# Swapping residues in a minibinder against a bacterial toxin domain

The target was a Bacterial toxin 35 domain-containing protein from Bacillota.

Target sequence: MYQQSVNDSDEDKPEDDSKETNKTLLLEQSQIYKELDNLSSNKIKHIIEGSKGSDHQWKKLVPNKNWNDIQRIIAEVMETGGDVPYKNTASKVKIINDELVQVVYAKMPNGRIRIGDAWVK

Starting binder sequence: GFSDRDKALYRDVLRRARRKGNSEALRLADAFERFYRRVGDNGDDDDDAQAIFRWFMRKIRRLA

Structure prediction before any mutation:
Amino acid sequence: MYQQSVNDSDEDKPEDDSKETNKTLLLEQSQIYKELDNLSSNKIKHIIEGSKGSDHQWKKLVPNKNWNDIQRIIAEVMETGGDVPYKNTASKVKIINDELVQVVYAKMPNGRIRIGDAWVK
Amino acid sequence: GFSDRDKALYRDVLRRARRKGNSEALRLADAFERFYRRVGDNGDDDDDAQAIFRWFMRKIRRLA
Repeated sequence: MYQQSVNDSDEDKPEDDSKETNKTLLLEQSQIYKELDNLSSNKIKHIIEGSKGSDHQWKKLVPNKNWNDIQRIIAEVMETGGDVPYKNTASKVKIINDELVQVVYAKMPNGRIRIGDAWVK
Repeated sequence: GFSDRDKALYRDVLRRARRKGNSEALRLADAFERFYRRVGDNGDDDDDAQAIFRWFMRKIRRLA
């Protein structure tokens, strides 16, 4: 017996916690690295250093703040992190070596992601 | 900072996580406590801190 595609319109309930992963974006590592490779040098510098008054604290995980290691952490967080809203967009968060890492990204209409920023909280 | 209600939820969730005692619950409880303290020390109470707070609450609650 096949089910009719009638309608979720007669139930307007929020999904429970067991369905929280329905919105989880599953990302392949290659897609994430492709987007990281597209970042400008100015964006990379901002991710590494932050701005005045807003240190991104990468030294807590990567003492020399080299981009290759930060990149690897960002990719891990994007691939396996949890979903947390961030302002008008989205983020992934993950605890890595006892530090909370947050990566901010936008989902583009064509399905691609754009990495916006990342830091250790 | 966090509201009185959030402080009460924080304490209850930490108590429950520590009572369960498995290594994942204990690591999450410790990370949550460090996050909570940093928010308090910095005076940070923006929407980002609240979203991360709710993420910790969900993650600890889902541990069996």

Every structure and binding outcome described here came from prediction, and none was measured.

## Step 1: Ile52 to Val and Arg58 to Ser

Both swaps fell in the binder's third helix. Ile52 rested against target Leu100 and Lys121, while Arg58 hydrogen-bonded to the backbone of target Asp83.

Computationally, the binder carrying both swaps bound far less favorably than the starting design, which was retained. The variant had no reliable placement on the target. Valine may have underfilled a nonpolar contact, and serine may have been too short for the hydrogen bond, but their effects could not be separated.

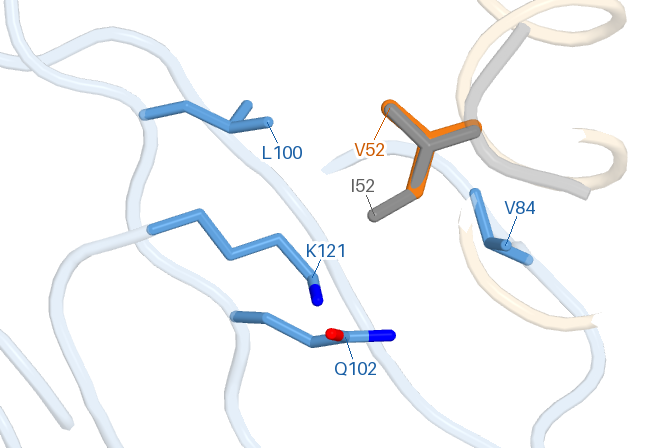
Binder Ile52 to Val, with the old side chain gray, the new one orange, and target Val84, Leu100, Gln102 and Lys121 blue. Dashes in these pictures mark polar contacts in a single prediction; some don't hold up in repeat predictions, and the text doesn't count them.

## Step 2: Ala25 to Leu and Val39 to His

Ala25 and Val39, in the binder's second helix, had no lasting contact with the target.

In the prediction, the pair seemed favorable to binding, and this became the best design so far. His39 lay against target Lys121, while Leu25 still found no partner. The added contact was a plausible cause, although leucine might also have helped within the binder.

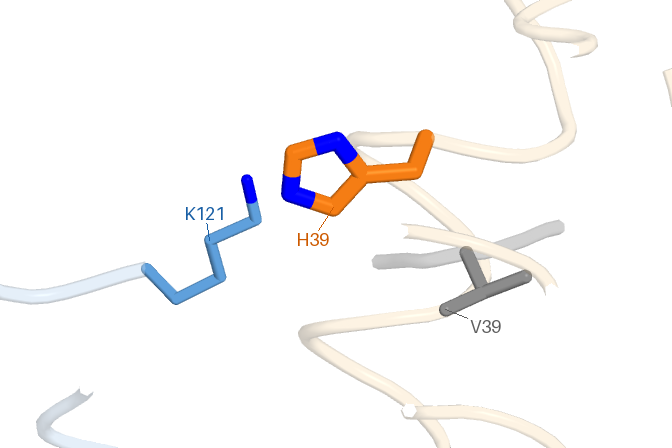
Binder Val39 to His, beside target Lys121.

## Step 3: Ala31 to Lys and Ala51 to Trp

Binder Ala31, in the second helix, sat against target Ile95. Ala51, in the third, only grazed target Val84 and Pro85.

What these swaps did to predicted binding was reduce it sharply, and both were dropped. No convincing complex emerged. Both alanines already lay near the target, so either larger side chain could have held the surfaces apart.

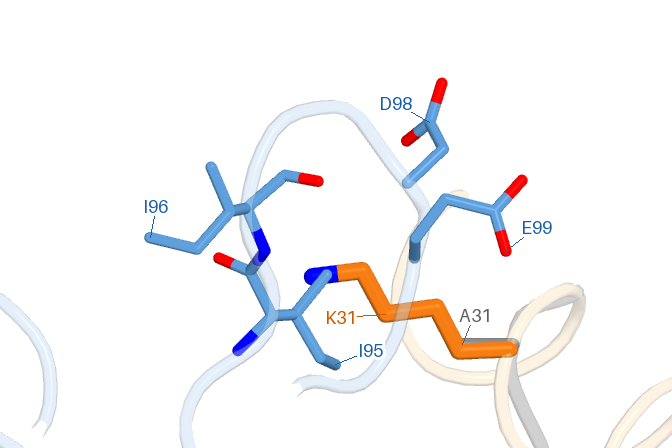
Binder Ala31 to Lys, overlaid on the earlier pose, with target Ile95, Ile96, Asp98 and Glu99.

## Step 4: Arg27 to Val

Arg27, in the binder's second helix, had no regular partner on the target.

The computed verdict was a gain, and the swap was carried forward. Val27 brushed target Ile95 and Asp98. A compact nonpolar group may have suited the edge of that patch better than a long charged one, though such light contact was thin evidence.

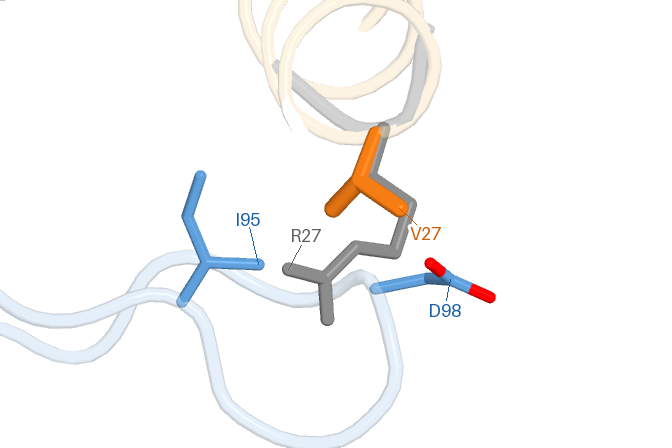
Binder Arg27 to Val, with the old binder overlaid on the new pose, near target Ile95 and Asp98.

## Step 5: Asp48 to Val

Asp48, in the binder's third helix, leaned on target Tyr86, hydrogen-bonded to target Gln102 and formed a salt bridge with target Lys121.

The binder carrying Val48 was computed to bind much less favorably than the best design so far, so aspartate stayed. The variant could not be placed with confidence. Valine's side chain offered neither a charge nor a hydrogen-bond acceptor, which probably left both polar partners unsatisfied.

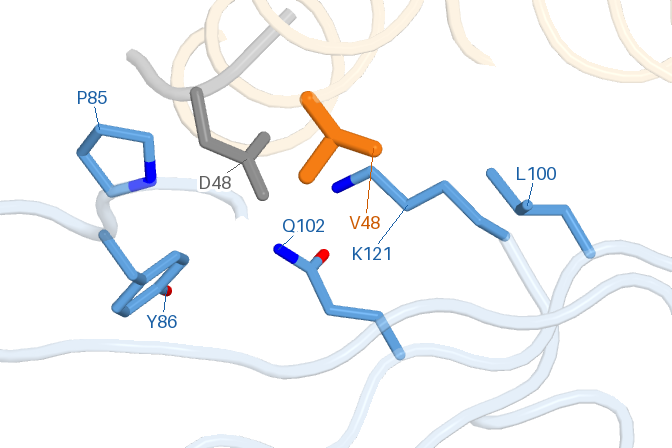
Binder Asp48 to Val, overlaid on the earlier pose, with target Tyr86, Gln102 and Lys121.

## Step 6: Ile52 to Leu

Binder Ile52, still nestled against target Leu100 and Lys121, was exchanged for its isomer.

Placed in the best design so far, leucine seemed highly unfavorable to modelled binding and was discarded. No dependable pose was found. Because size and hydrophobicity were nearly unchanged, shape was the likely issue: leucine branches one carbon farther from the backbone. A need for isoleucine's exact shape would also fit the earlier valine variant.

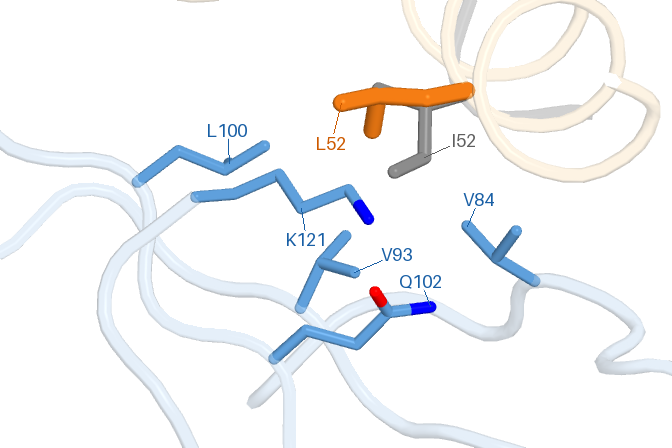
Binder Ile52 to Leu, overlaid on the earlier pose, with target Val84, Val93, Leu100 and Lys121.

## Step 7: Phe35 to Tyr

Phe35, in the binder's second helix, made no consistent target contact. The swap added a hydroxyl to its ring.

The effect on predicted binding was a large reduction, and phenylalanine remained. Tyr35 reached target Leu100 and Lys121, but binder Leu28 left target Ile95, and binder Asp48 lost its polar links to target Gln102 and Lys121. Accommodating the hydroxyl apparently disrupted interactions worth more than those it brought.

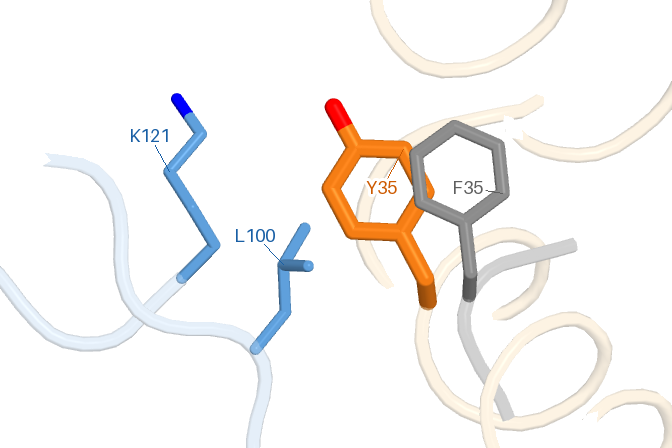
Binder Phe35 to Tyr, with the old binder overlaid on the new pose, near target Leu100 and Lys121.

## Step 8: Leu28 to Ile and Arg34 to Gly

In the binder's second helix, Leu28 touched target Ile95, and Arg34 hydrogen-bonded to the backbone of target Asp98.

The prediction's verdict was a heavy loss, and neither swap was kept. Ile28 still met target Ile95, now joined by binder Phe56. Gly34, however, held no contact, and binder Arg38 lost its salt bridge to target Glu99. Glycine may have both removed a polar anchor and loosened the helix, although a cost from isoleucine could not be excluded.

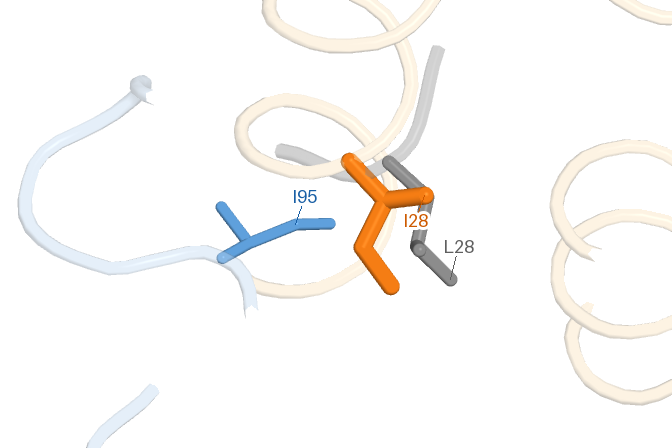
Binder Leu28 to Ile, beside target Ile95.

## Step 9: Phe56 to Tyr

Phe56, in the binder's third helix, lay against target Leu100.

Computationally, the Tyr56 binder bound far less well than the best design so far and was set aside. Its position on the target was uncertain. The hydroxyl probably entered nonpolar surroundings, where it would have shed water without gaining a hydrogen bond.

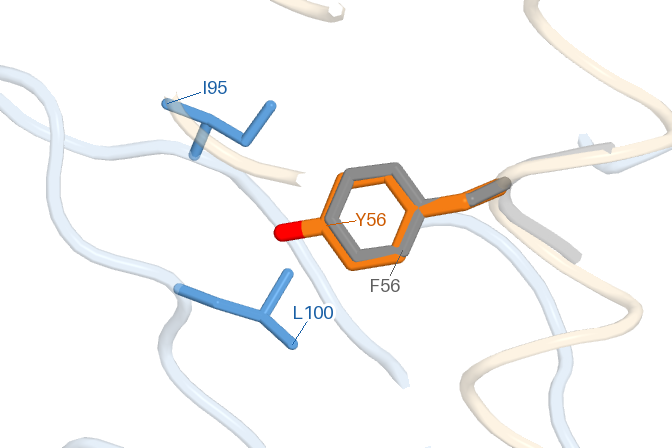
Binder Phe56 to Tyr, overlaid on the earlier pose, with target Ile95 and Leu100.

## Step 10: Asp48 to Trp

This swap put a large aromatic group where binder Asp48 met target Tyr86, Gln102 and Lys121.

Tryptophan appeared strongly unfavorable to predicted binding, and the best design so far stood. No trustworthy complex was obtained. With both small and large hydrophobic replacements faring poorly, the missing carboxylate was the simplest explanation, perhaps compounded here by crowding.

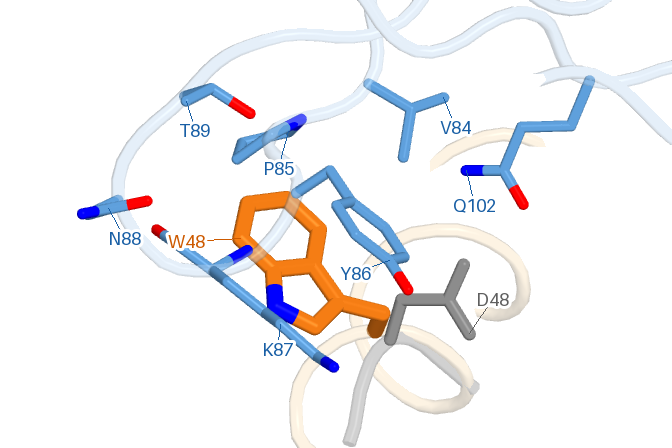
Binder Asp48 to Trp, overlaid on the earlier pose, with target Pro85, Tyr86, Lys87 and Gln102.

## Step 11: Asp44 to Lys

Asp44 lay in the loop between the binder's second and third helices, without a stable target contact.

What this charge reversal did to modelled binding was improve it, so it was adopted. Lys44 had no steady partner either, and the contacts did not explain the gain. It may have eased repulsion within the binder's aspartate-rich loop.

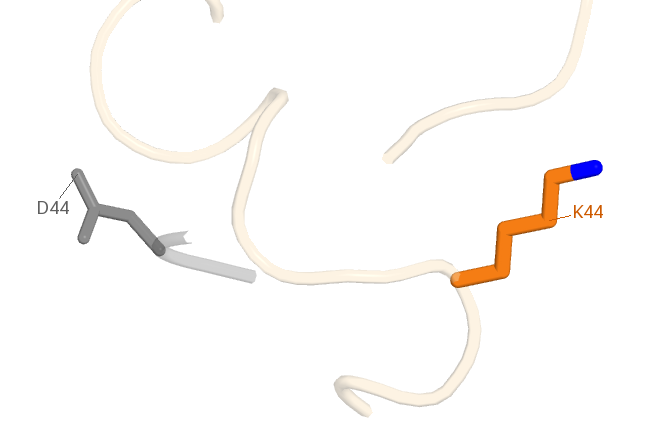
Binder Asp44 to Lys, with the old binder overlaid on the new pose and no target residue near enough to draw.

## Step 12: Arg34 to Lys and Ala64 to Leu

Binder Arg34 rested on target Asp98 and hydrogen-bonded to its backbone. Ala64, at the binder's C-terminus, had no persistent target contact.

The computed verdict on the pair was a gain, and both were carried forward. Lys34 formed a salt bridge with target Glu99, while Leu64 remained unengaged. The new charge pair offered a likely reason, but lysine was not tested alone.

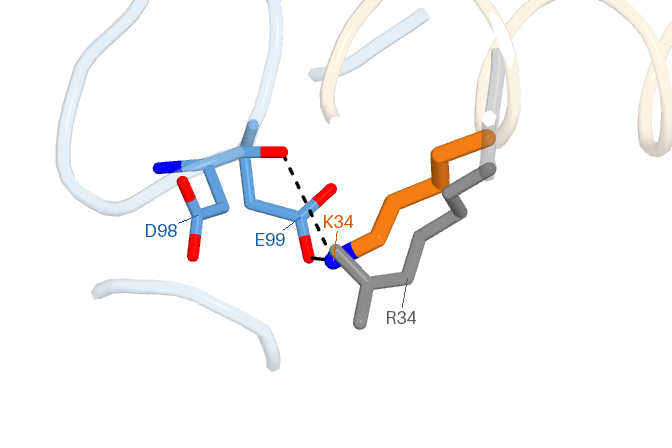
Binder Arg34 to Lys, with target Asp98 and Glu99.

## Step 13: Glu24 to Thr and Arg38 to Lys

In the binder's second helix, Glu24 had no regular target partner. Arg38 formed a salt bridge with target Glu99, hydrogen-bonded to the backbone of target Lys121, and lay against target Lys60 despite their like charges.

The binder carrying these swaps was predicted to bind less favorably than the best design so far, and both were dropped. Lys38 hydrogen-bonded to target Gln57 and touched target Lys121, but lacked arginine's salt bridge and backbone bond. Arginine's broad guanidinium group probably joined partners that a single amine could not. Thr24 gained no contact, though it might have weakened the helix.

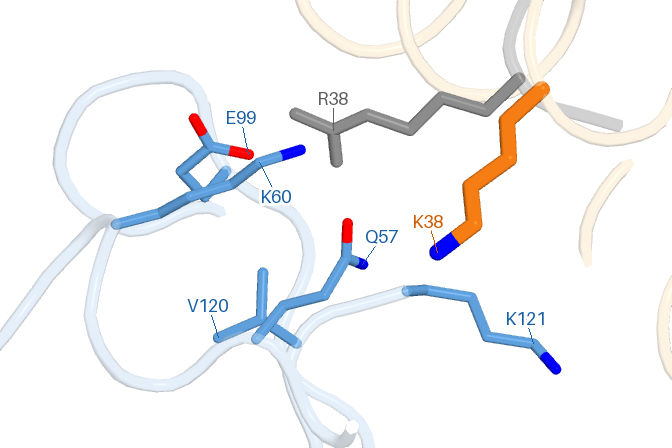
Binder Arg38 to Lys, with target Gln57, Lys60, Glu99 and Lys121.

## Step 14: Lys34 to His

Binder Lys34 was paired with target Glu99 through a salt bridge.

Histidine seemed very unfavorable to computed binding, so lysine stayed. The variant settled into no clear pose. Shorter and mostly uncharged at neutral pH, histidine presumably could not sustain the bridge. Together with the arginine and glycine variants, this suggested a preference for a long, positive side chain.

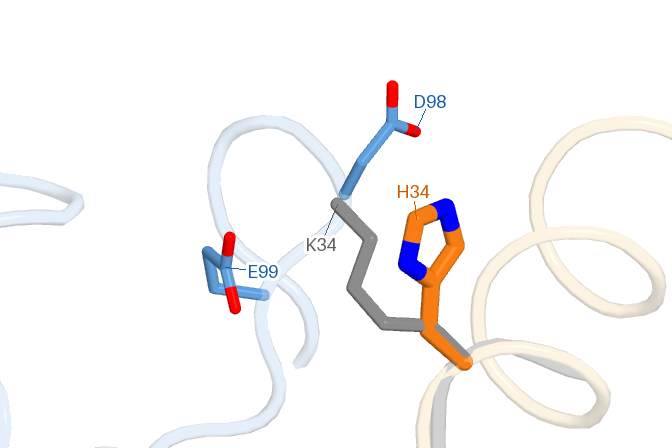
Binder Lys34 to His, overlaid on the earlier pose, with target Asp98 and Glu99.

## Step 15: Phe53 to Ala

Phe53, in the binder's third helix, had no sustained contact with the target.

Removing the ring improved predicted binding, and the swap was kept. Ala53 did not engage the target either, but binder Ala31 gained contact with target Asp98, while binder Trp55 lost contact with target Leu100. The helices may have settled slightly differently, although the contacts gave no clear reason for the benefit.

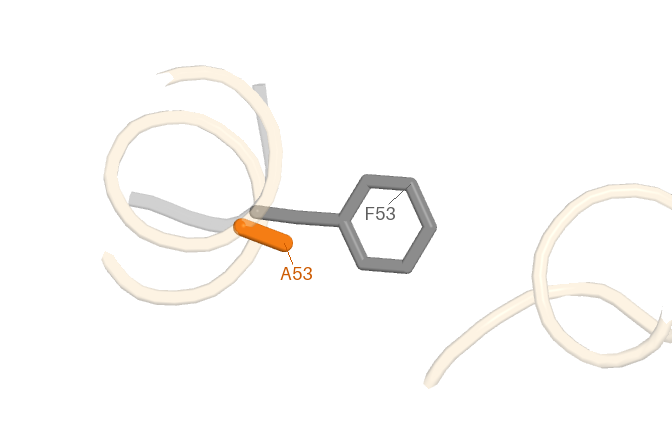
Binder Phe53 to Ala, with no target residue close enough to show.

## Step 16: Asp48 to Val

Valine was tried again in the updated binder, where Asp48 still engaged target Tyr86, Gln102 and Lys121.

The predicted verdict was a large loss, and aspartate was retained. The binder shifted, with Val48 against target Tyr86 and Lys87 and both polar links gone. Binder Asp30 moved away from target Asp98, and binder Ala31 and Lys34 stopped resting on it, although Lys34 gained a hydrogen bond to its backbone. The Asp48 carboxylate therefore seemed to help position the whole binder.

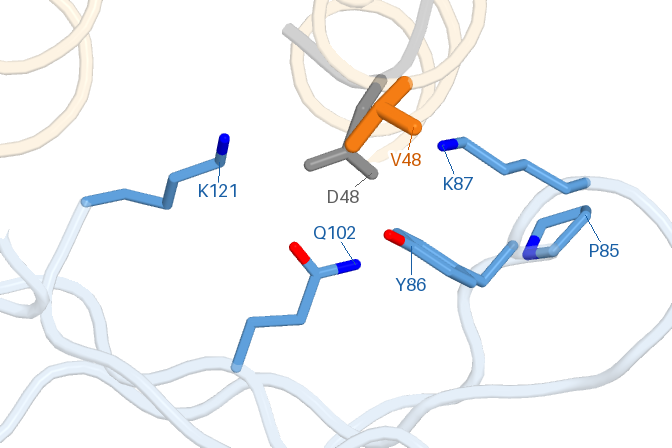
Binder Asp48 to Val, with target Tyr86, Lys87, Gln102 and Lys121.

## The final design

The best design overall came from step 15 and was predicted to bind far better than the start, with a confidently modelled interface. It carried Ala25 to Leu, Arg27 to Val, Arg34 to Lys, Val39 to His, Asp44 to Lys, Phe53 to Ala and Ala64 to Leu.

Final binder sequence: GFSDRDKALYRDVLRRARRKGNSELLVLADAFEKFYRRHGDNGKDDDDAQAIARWFMRKIRRLL

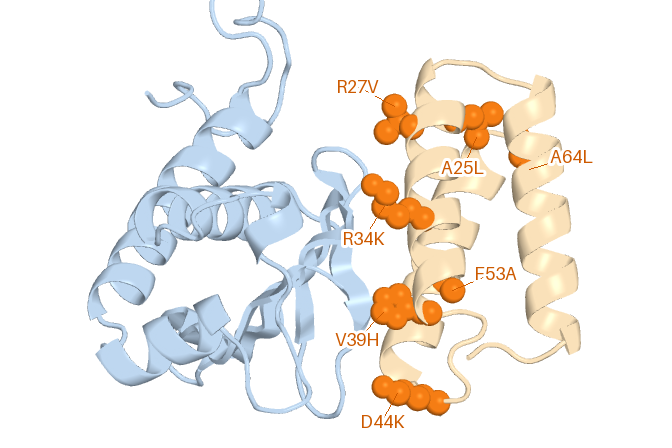
The whole final complex, with the target pale blue, the binder pale orange, and side chains that differ from the start as orange spheres.

## What this target wanted from a binder

The predictions favored a closely fitted nonpolar center: a small binder Ala31 against target Ile95, binder Ile52 against target Leu100, and binder Phe56 against both. Binder Trp55 covered target Val84, Val93 and Ile95, although it was never swapped.

Around that center, they favored complementary charges. Binder Asp48 supplied a carboxylate to target Gln102 and Lys121, and binder Phe35, His39 and Asp46 also gathered around that lysine. Long positive side chains, binder Lys34 and Arg38, paired with target Glu99.

Predicted gains came mostly from positions with no steady target contact beforehand. The predictions argued against hydrophobic replacements for binder Asp48, reshaping Ile52, adding hydroxyls to Phe35 or Phe56, and placing a short, neutral residue at position 34. Less certainly, because the swaps came in pairs, they also disfavored bulk at binder Ala31 or Ala51 and lysine in place of Arg38.